# Edits to an antibody Fv against a DinB-like protein

The target was a DinB-like domain-containing protein from Flavobacteriaceae.

Target sequence: MSLSSKQLASRLSQVILNGTWIANTNYKDQLTNLDYKIAIYKYNNLNSIAELTFHISYYIEGILAYFNTGKLTIKDKHSFNLPKINNQDEWENLLTNFWKQTERLLSKIEELSESDFTKPFFNIAYGDYLRNINGLIEHAYYHLGQIVLIKKLISK

Starting Fv, numbered sequentially along each chain: VH: EVQLVESGGGVVQPGGSLRLSCAVSGFEVDDYDMHWVRQAPGKGLDWVSLIENEDGDIYYADSVKGRFTISRDSSKNSLYLQMNSLRTEDTALYYCAKARVALFSDGNTAFDIWGQGTMVTVSS VL: DIQMTQSPSSLSASVGDRVTITCRASQSISNKLNWYQQKPGKAPKLLIYVASSLQSGVPSRFSGSGSGTDFTLTISSLQPEDFATYYCQQGSSDFWTFGPGTKVDIK

Structure prediction before any mutation:
Amino acid sequence: MSLSSKQLASRLSQVILNGTWIANTNYKDQLTNLDYKIAIYKYNNLNSIAELTFHISYYIEGILAYFNTGKLTIKDKHSFNLPKINNQDEWENLLTNFWKQTERLLSKIEELSESDFTKPFFNIAYGDYLRNINGLIEHAYYHLGQIVLIKKLISK
Amino acid sequence: EVQLVESGGGVVQPGGSLRLSCAVSGFEVDDYDMHWVRQAPGKGLDWVSLIENEDGDIYYADSVKGRFTISRDSSKNSLYLQMNSLRTEDTALYYCAKARVALFSDGNTAFDIWGQGTMVTVSS
Amino acid sequence: DIQMTQSPSSLSASVGDRVTITCRASQSISNKLNWYQQKPGKAPKLLIYVASSLQSGVPSRFSGSGSGTDFTLTISSLQPEDFATYYCQQGSSDFWTFGPGTKVDIK
């Protein structure tokens, strides 16, 4: 495990699971014990918290699948296709899968060598591994900010 | 040197058929969403069809549904448009186009690589 | 289908002029608006994606702005090579509609 792979895995773990250095929060902190009715509520036609959660989980699952199969099959246009959530158990199952798949992706990132980070991610048009792993982390923070804001708006 | 080269255009009577080809170089045709877009002489751009990357879905503009079929052949690295029951309003320069790659883009579709087009003329 | 309109349909301007082209969508498309340049006899070329992001290799005199339904393409100092027709295109739905185009003629 290289220093870079350890640092990138740590940053992904911090945004999703356990970090407080950035804004004293993370996805798990914001979403644990959230009522599913709040999660699915669409404030003023904004994406719901559940849609944003699915959106990030979708990329984590897709990148993990790429690491396992060599094929990148996710599509941005499908990234908000949240399956209907009818009750608290379905919401909590989505979250459990999100945490589990994140931990699996962390392990895959930790396996990367220094030379892997400059290799094309899938193909040359996507840039390299470093760009895409950083992109995932940055994109996760971008939408975490939206989730925090939406929670505040709903609780008014 | 990414390149898209269309071929197979020509003059055909109404009700006729043509098959357009788009030879892809510099990337694998299966790796990207691939589109056909047309432009009638002196007119604007008109989206025709999409085939999504890998084993994804196929979509058509309402004006061509049931008459046109998009396909690809990974062994020849080529995109195709089979056009049946052609009408005079199908007369256009037909481009193949690649959708821009944007992981984490929240779903915008933009066409970053275009071929030079192949002309289809439908006239009696 | 989301309908796209452009204004003006054509314009004439001198080298060095600031040129502004507008595009309107029939319903909100957030920032999912793309701009293309098409020179006579050539394929379209992507200029701007997601309303304001400049495609690689496009000169910095081109800029885009807007969100929701109203969008603007600006050429800050028109050059002779900017003679072309400009199209907006909504990128948010499966039937990616284009605007009717704005023809820019250089005086």

All structures and effects on binding described here were computed predictions, not measurements.

## 1. Heavy Y32→N

Heavy Y32, in CDR-H1, rested against target A125. With asparagine there, the modelled interface deteriorated. N32 made no lasting contact and CDR-H3 packing shifted, suggesting that the small amide could not replace the ring. The starting design remained the incumbent, the best design so far.

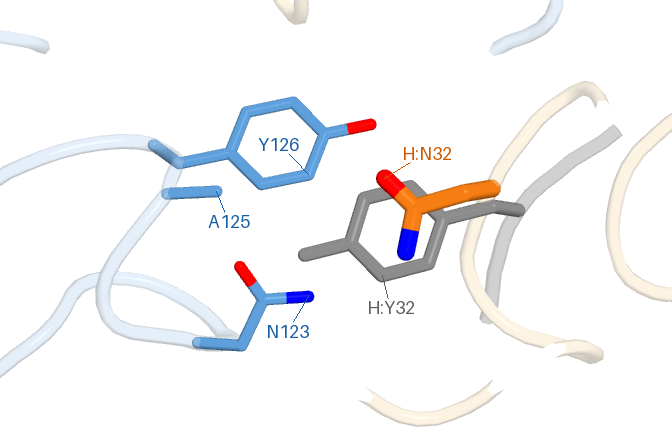
Heavy Y32→N beside target N123, A125 and Y126, with the old side chain gray, the new one orange and target residues blue. Each close-up shows one of several predicted models, with close polar atoms joined by dashes; a bond that most other predictions lack is treated as absent in the text.

## 2. Heavy E52→S

In CDR-H2, heavy E52 lay against target K75 and formed a salt bridge with K77. The serine variant was less likely to bind, by the model. No reliable pose emerged, though a short, neutral side chain plausibly suited these lysines less well.

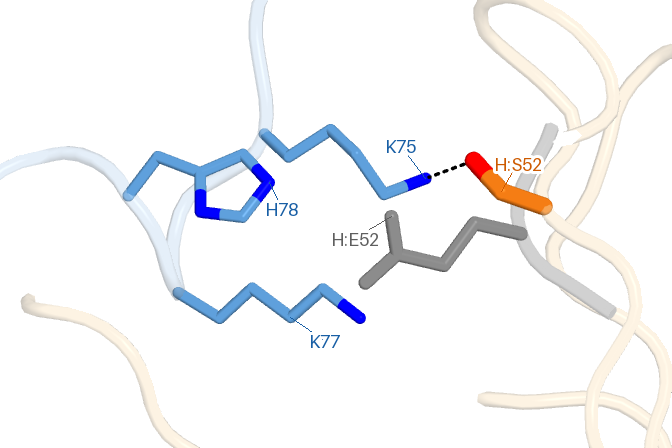
Heavy E52→S with target K75, K77 and H78.

## 3. Heavy F104→I

Heavy F104, in CDR-H3, nestled among target Y59, I63, G135, L136 and H139, its backbone hydrogen-bonding to D76. Isoleucine was expected to hurt greatly. The complex could not be placed with confidence; a smaller, branched side chain probably failed to fill the ring's largely hydrophobic site.

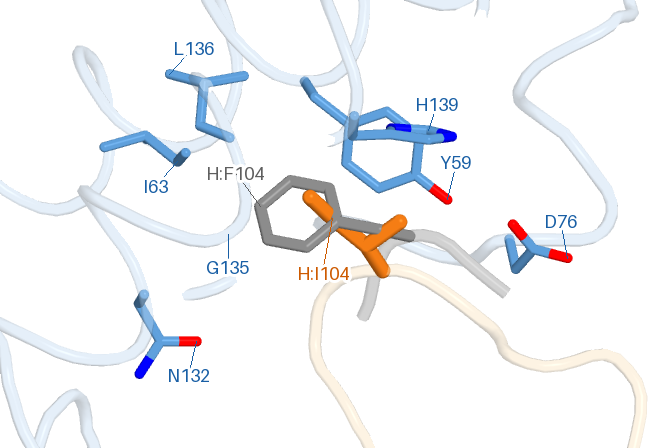
Heavy F104→I among target Y59, I63, L136 and H139.

## 4. Heavy L103→Y and light D94→N

Heavy L103, in CDR-H3, contacted target Y59, I74 and Y126, while light D94, in CDR-L3, paired with target K77. Together the edits were expected to hurt, and the pose became uncertain. Tyrosine may have crowded the leucine's site, but neither edit was tested alone.

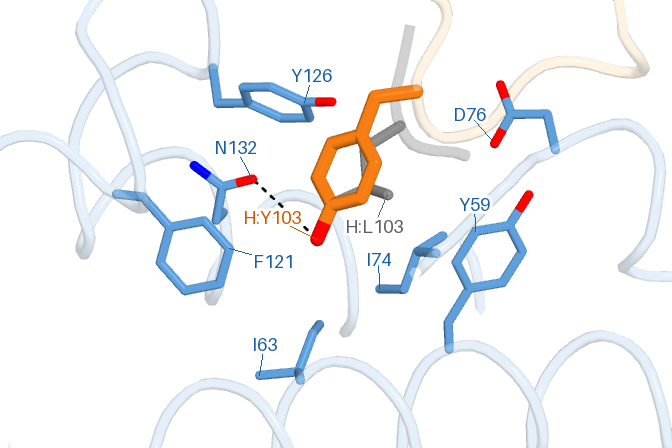
Heavy L103→Y near target Y59, I74 and Y126.

## 5. Heavy N53→I, heavy Y59→F and light D94→E

In CDR-H2, heavy N53 hydrogen-bonded to target K75, and heavy Y59 grazed target K77 and H78. Light D94 formed a salt bridge with target K77. The modelled interface deteriorated. Heavy I53 and F59 only brushed the target, and light E94 had no stable partner. Losing the hydrogen bonds to target K75 may have contributed.

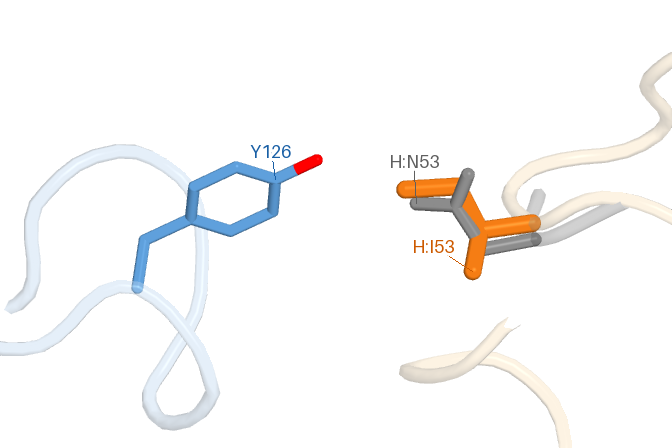
Heavy N53→I near target Y126, with the old binder superimposed on the new pose.

## 6. Heavy Y32→G

This edit removed the heavy Y32 side chain that leaned on target A125. By the model, binding became less likely. Glycine made no persistent contact, heavy F104 lost target I63, and light D94 lost its salt bridge. As with asparagine, the result suggested that the ring helped seat the Fv.

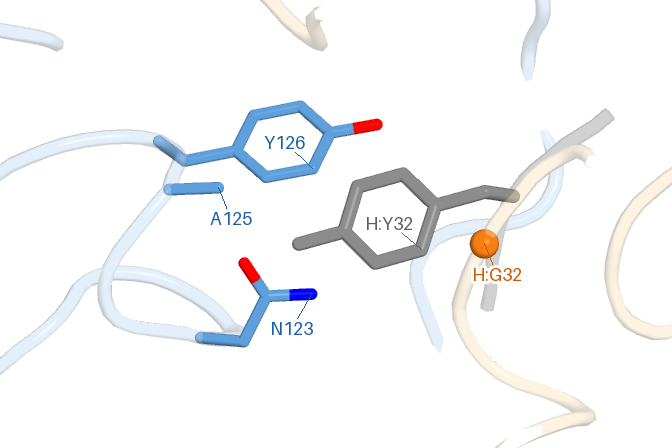
Heavy Y32→G beside target N123, A125 and Y126.

## 7. Heavy S105→Q

Heavy S105, in CDR-H3, hydrogen-bonded to target D76 through both backbone and side chain. Glutamine was expected to hurt. It gave no dependable pose, perhaps because the longer side chain could not reproduce the hydroxyl's close approach to the carboxylate.

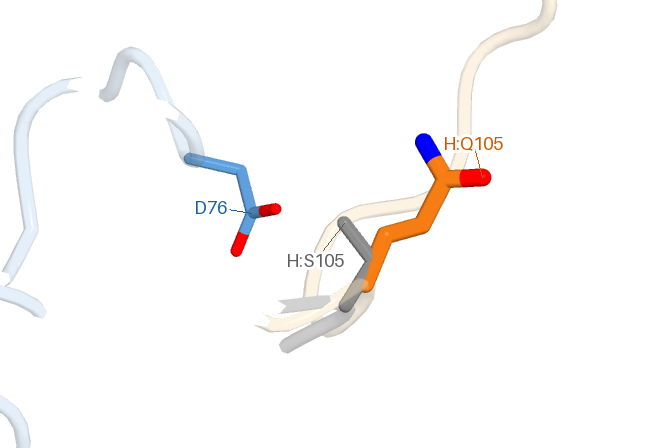
Heavy S105→Q with target D76.

## 8. Heavy D31→Y

Heavy D31, in CDR-H1, only skimmed target F122 and N123. With tyrosine, the modelled interface improved, and this variant became the incumbent. The ring settled against target N123 and I124, probably covering surface that aspartate could not reach. New hydrogen bonds appeared elsewhere, including from heavy E54 to target N123, although heavy V101 lost target Y126.

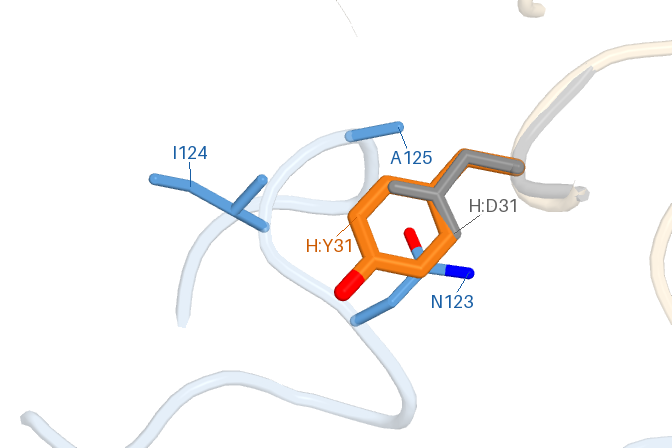
Heavy D31→Y near target N123, I124 and A125, with the old binder superimposed on the new pose.

## 9. Heavy Y31→H, V101→I and A102→Q

Heavy Y31 lay against target N123 and I124; in CDR-H3, heavy V101 met target A125 and heavy A102 grazed target D76. The combination was expected to help and was carried forward. Heavy H31 kept target N123, heavy I101 reached both target A125 and Y126, and heavy Q102 made only glancing contact. Isoleucine's extra carbon may have improved packing, but its contribution was not isolated.

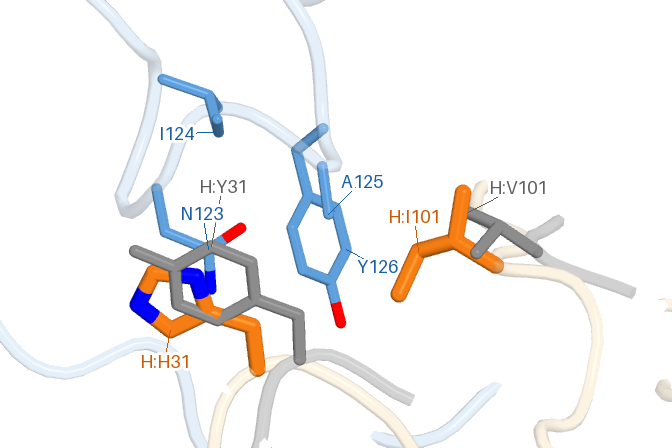
Heavy Y31→H and V101→I with target N123, I124, A125 and Y126.

## 10. Heavy I101→Q, F104→L and G107→L

Within CDR-H3, I101 contacted target A125 and Y126, F104 filled the site around target Y59 and L136, and G107 brushed target D76 and K77. The modelled interface deteriorated sharply, leaving no trustworthy pose. Loss of the aromatic ring was a plausible cause, given variant 3, though the other edits could also have mattered.

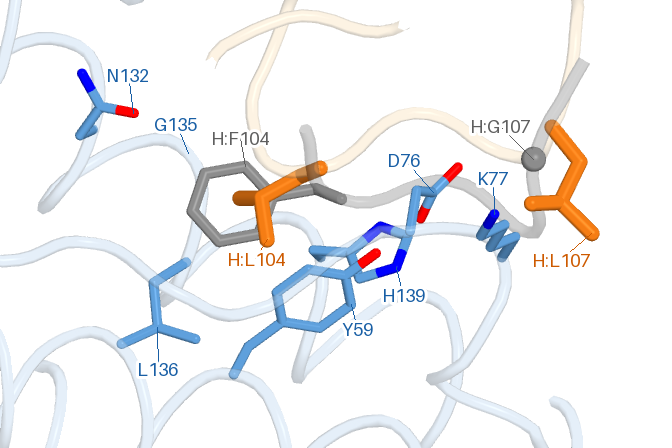
Heavy F104→L and G107→L near target Y59, D76, K77 and L136.

## 11. Heavy Q102→L, L103→I and F104→I

Heavy Q102 lightly touched target D76 and Y126, heavy L103 rested on target Y59 and Y126, and heavy F104 occupied its hydrophobic site. This variant was far less likely to bind, by the model, and its placement was unresolved. F104→I, already damaging alone, may have accounted for much of that.

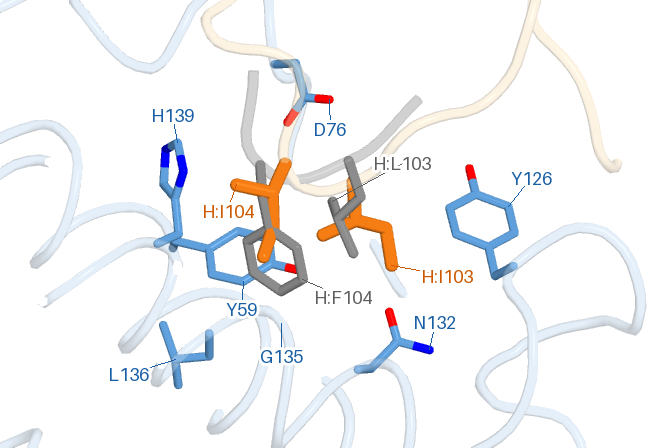
Heavy F104→I and L103→I among target Y59, Y126, L136 and H139.

## 12. Heavy N53→Q and light D94→F

In the incumbent, heavy N53 hydrogen-bonded to target K75 and Y126, while light D94 scarcely reached target K77. The modelled interface improved, and both edits were kept. Heavy Q53 lay along target K75, bonded to it through the heavy-chain backbone, and hydrogen-bonded to the backbone of target L72. Light F94 had no consistent contact, but heavy D33 gained a salt bridge with target K77. Glutamine's longer reach offered one explanation, although an indirect effect of phenylalanine remained possible.

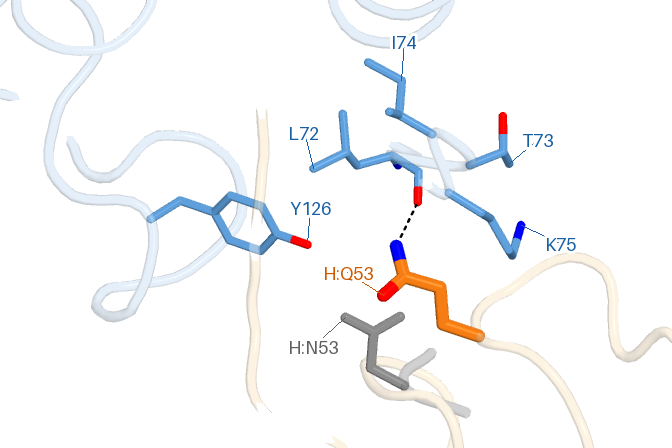
Heavy N53→Q with target L72, T73, I74, K75 and Y126.

## 13. Heavy Y32→R and S105→R

Heavy Y32 now only grazed target N123 and A125, while heavy S105 hydrogen-bonded to target Y59 and D76. The arginines were expected to hurt severely. Heavy R32 remained marginal, and heavy R105 retained only its backbone bond to target D76. As with glutamine, length at position 105 may have been the problem, despite the complementary charge.

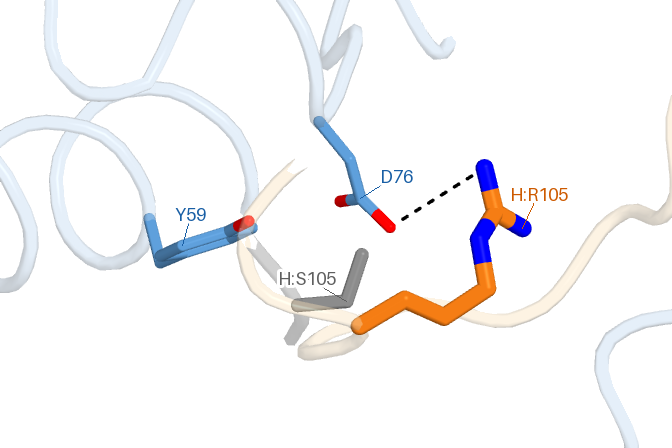
Heavy S105→R beside target Y59 and D76.

## 14. Light W96→L

Light W96, in CDR-L3, pressed against target K77. Leucine left the modelled interface about as favorable as before, and the incumbent stood. Target K77 hardly touched the leucine and lost its salt bridges to heavy D33 and E52. New hydrogen bonds with heavy T109 and the backbones of light G91 and S93 apparently compensated.

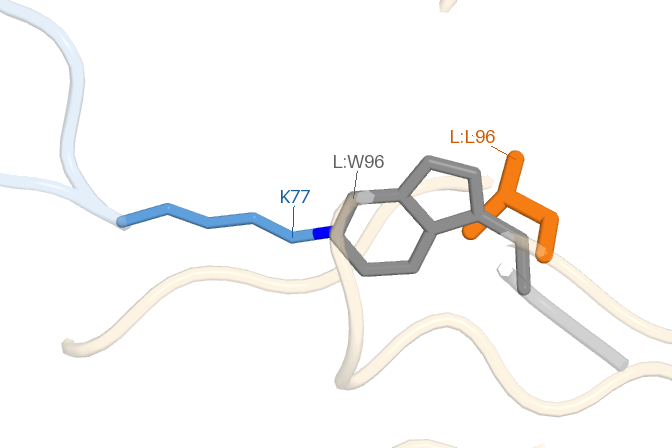
Light W96→L with target K77.

## 15. Heavy L50→Q

Heavy L50, in CDR-H2, made faint contact with target K77. Glutamine made binding less likely, by the model. Its own contact was equally faint and did not explain the result. The effect may have been indirect, since heavy Q53, E54 and Q102 lost contacts with target L72, K71 and D76, respectively.

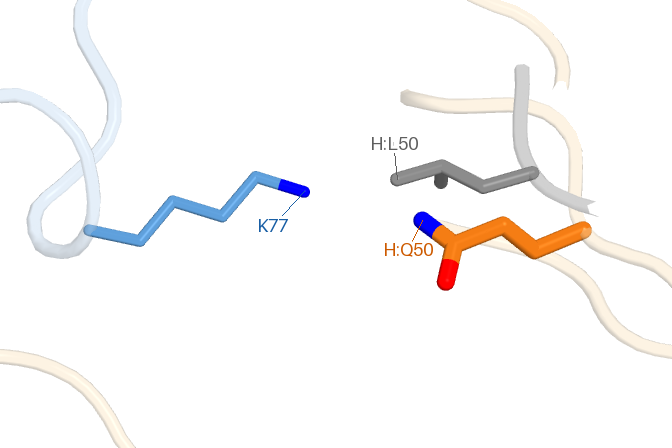
Heavy L50→Q near target K77.

## 16. Heavy D33→W and G107→A

Heavy D33, in CDR-H1, formed a salt bridge with target K77, and heavy G107 skirted target D76 and K77. The modelled interface deteriorated greatly. Tryptophan found no steady partner, alanine merely brushed target D76, and the contacts of heavy E52 rearranged. Lost charge pairing or added bulk at either position could have been responsible.

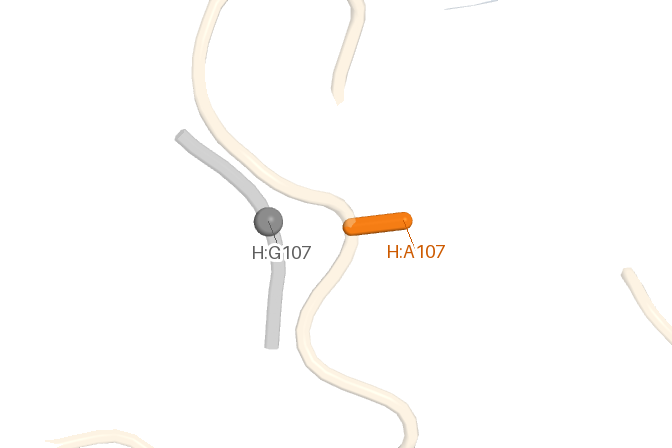
Heavy G107→A, with the old binder superimposed on the new pose and no target residue near enough to draw.

## 17. Heavy H31→R, L103→D and D106→K

Heavy H31 contacted target F122; in CDR-H3, heavy L103 sat against target Y59, I74 and Y126, and heavy D106 against target F80. By the model, this variant was much less likely to bind. No credible pose resulted. Placing a carboxylate in leucine's hydrophobic surroundings was probably costly, though the charge changes were not separated.

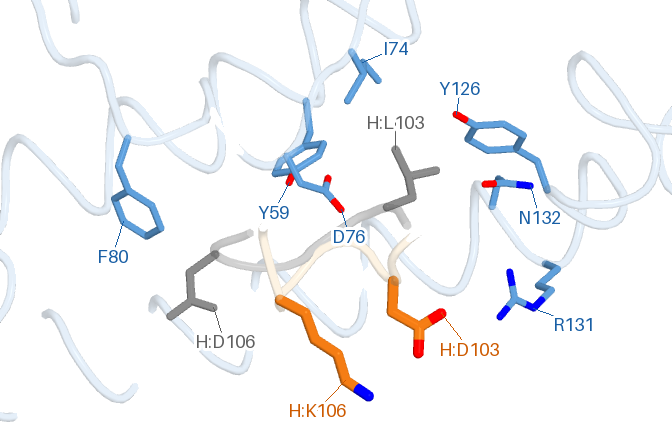
Heavy L103→D and D106→K near target Y59, I74, F80 and Y126.

## The resulting design and what the predictions favored

Variant 12 was the best overall and, by the model, far more likely to bind than the start. It carried heavy D31→H, N53→Q, V101→I and A102→Q, together with light D94→F.

Final sequence: VH: EVQLVESGGGVVQPGGSLRLSCAVSGFEVDHYDMHWVRQAPGKGLDWVSLIEQEDGDIYYADSVKGRFTISRDSSKNSLYLQMNSLRTEDTALYYCAKARIQLFSDGNTAFDIWGQGTMVTVSS VL: DIQMTQSPSSLSASVGDRVTITCRASQSISNKLNWYQQKPGKAPKLLIYVASSLQSGVPSRFSGSGSGTDFTLTISSLQPEDFATYYCQQGSSFFWTFGPGTKVDIK

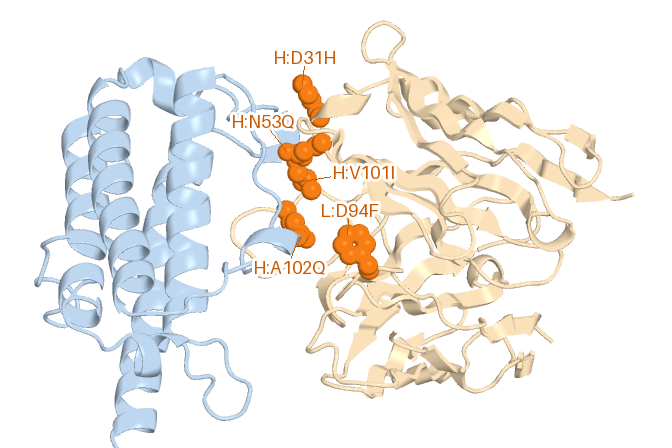
The final complex, with the target pale blue, the binder pale orange and side chains differing from the start as orange spheres.

The predictions favored preserving the CDR-H3 core: aromatic heavy F104 among target Y59, I63, L136 and H139, aliphatic heavy L103 against target Y59, I74 and Y126, and small, hydrogen-bonding heavy S105 at target D76. They also favored acidic heavy D33 and E52 facing the lysine-rich stretch around target K77, and retaining heavy Y32 and L50 despite their modest contacts.

Predicted gains came around that core. A ring at heavy 31, near target F122 and N123, helped on its own as tyrosine, whereas heavy I101 and Q53 were supported only in combinations. Light 94 did not need to be acidic, and light 96 tolerated leucine. The model disfavored aliphatic replacements for heavy F104, long side chains at heavy 105 and small ones at heavy 32 or 52. Less certainly, because the edits came in groups, it argued against charge or extra bulk at heavy 103 and against enlarging heavy G107.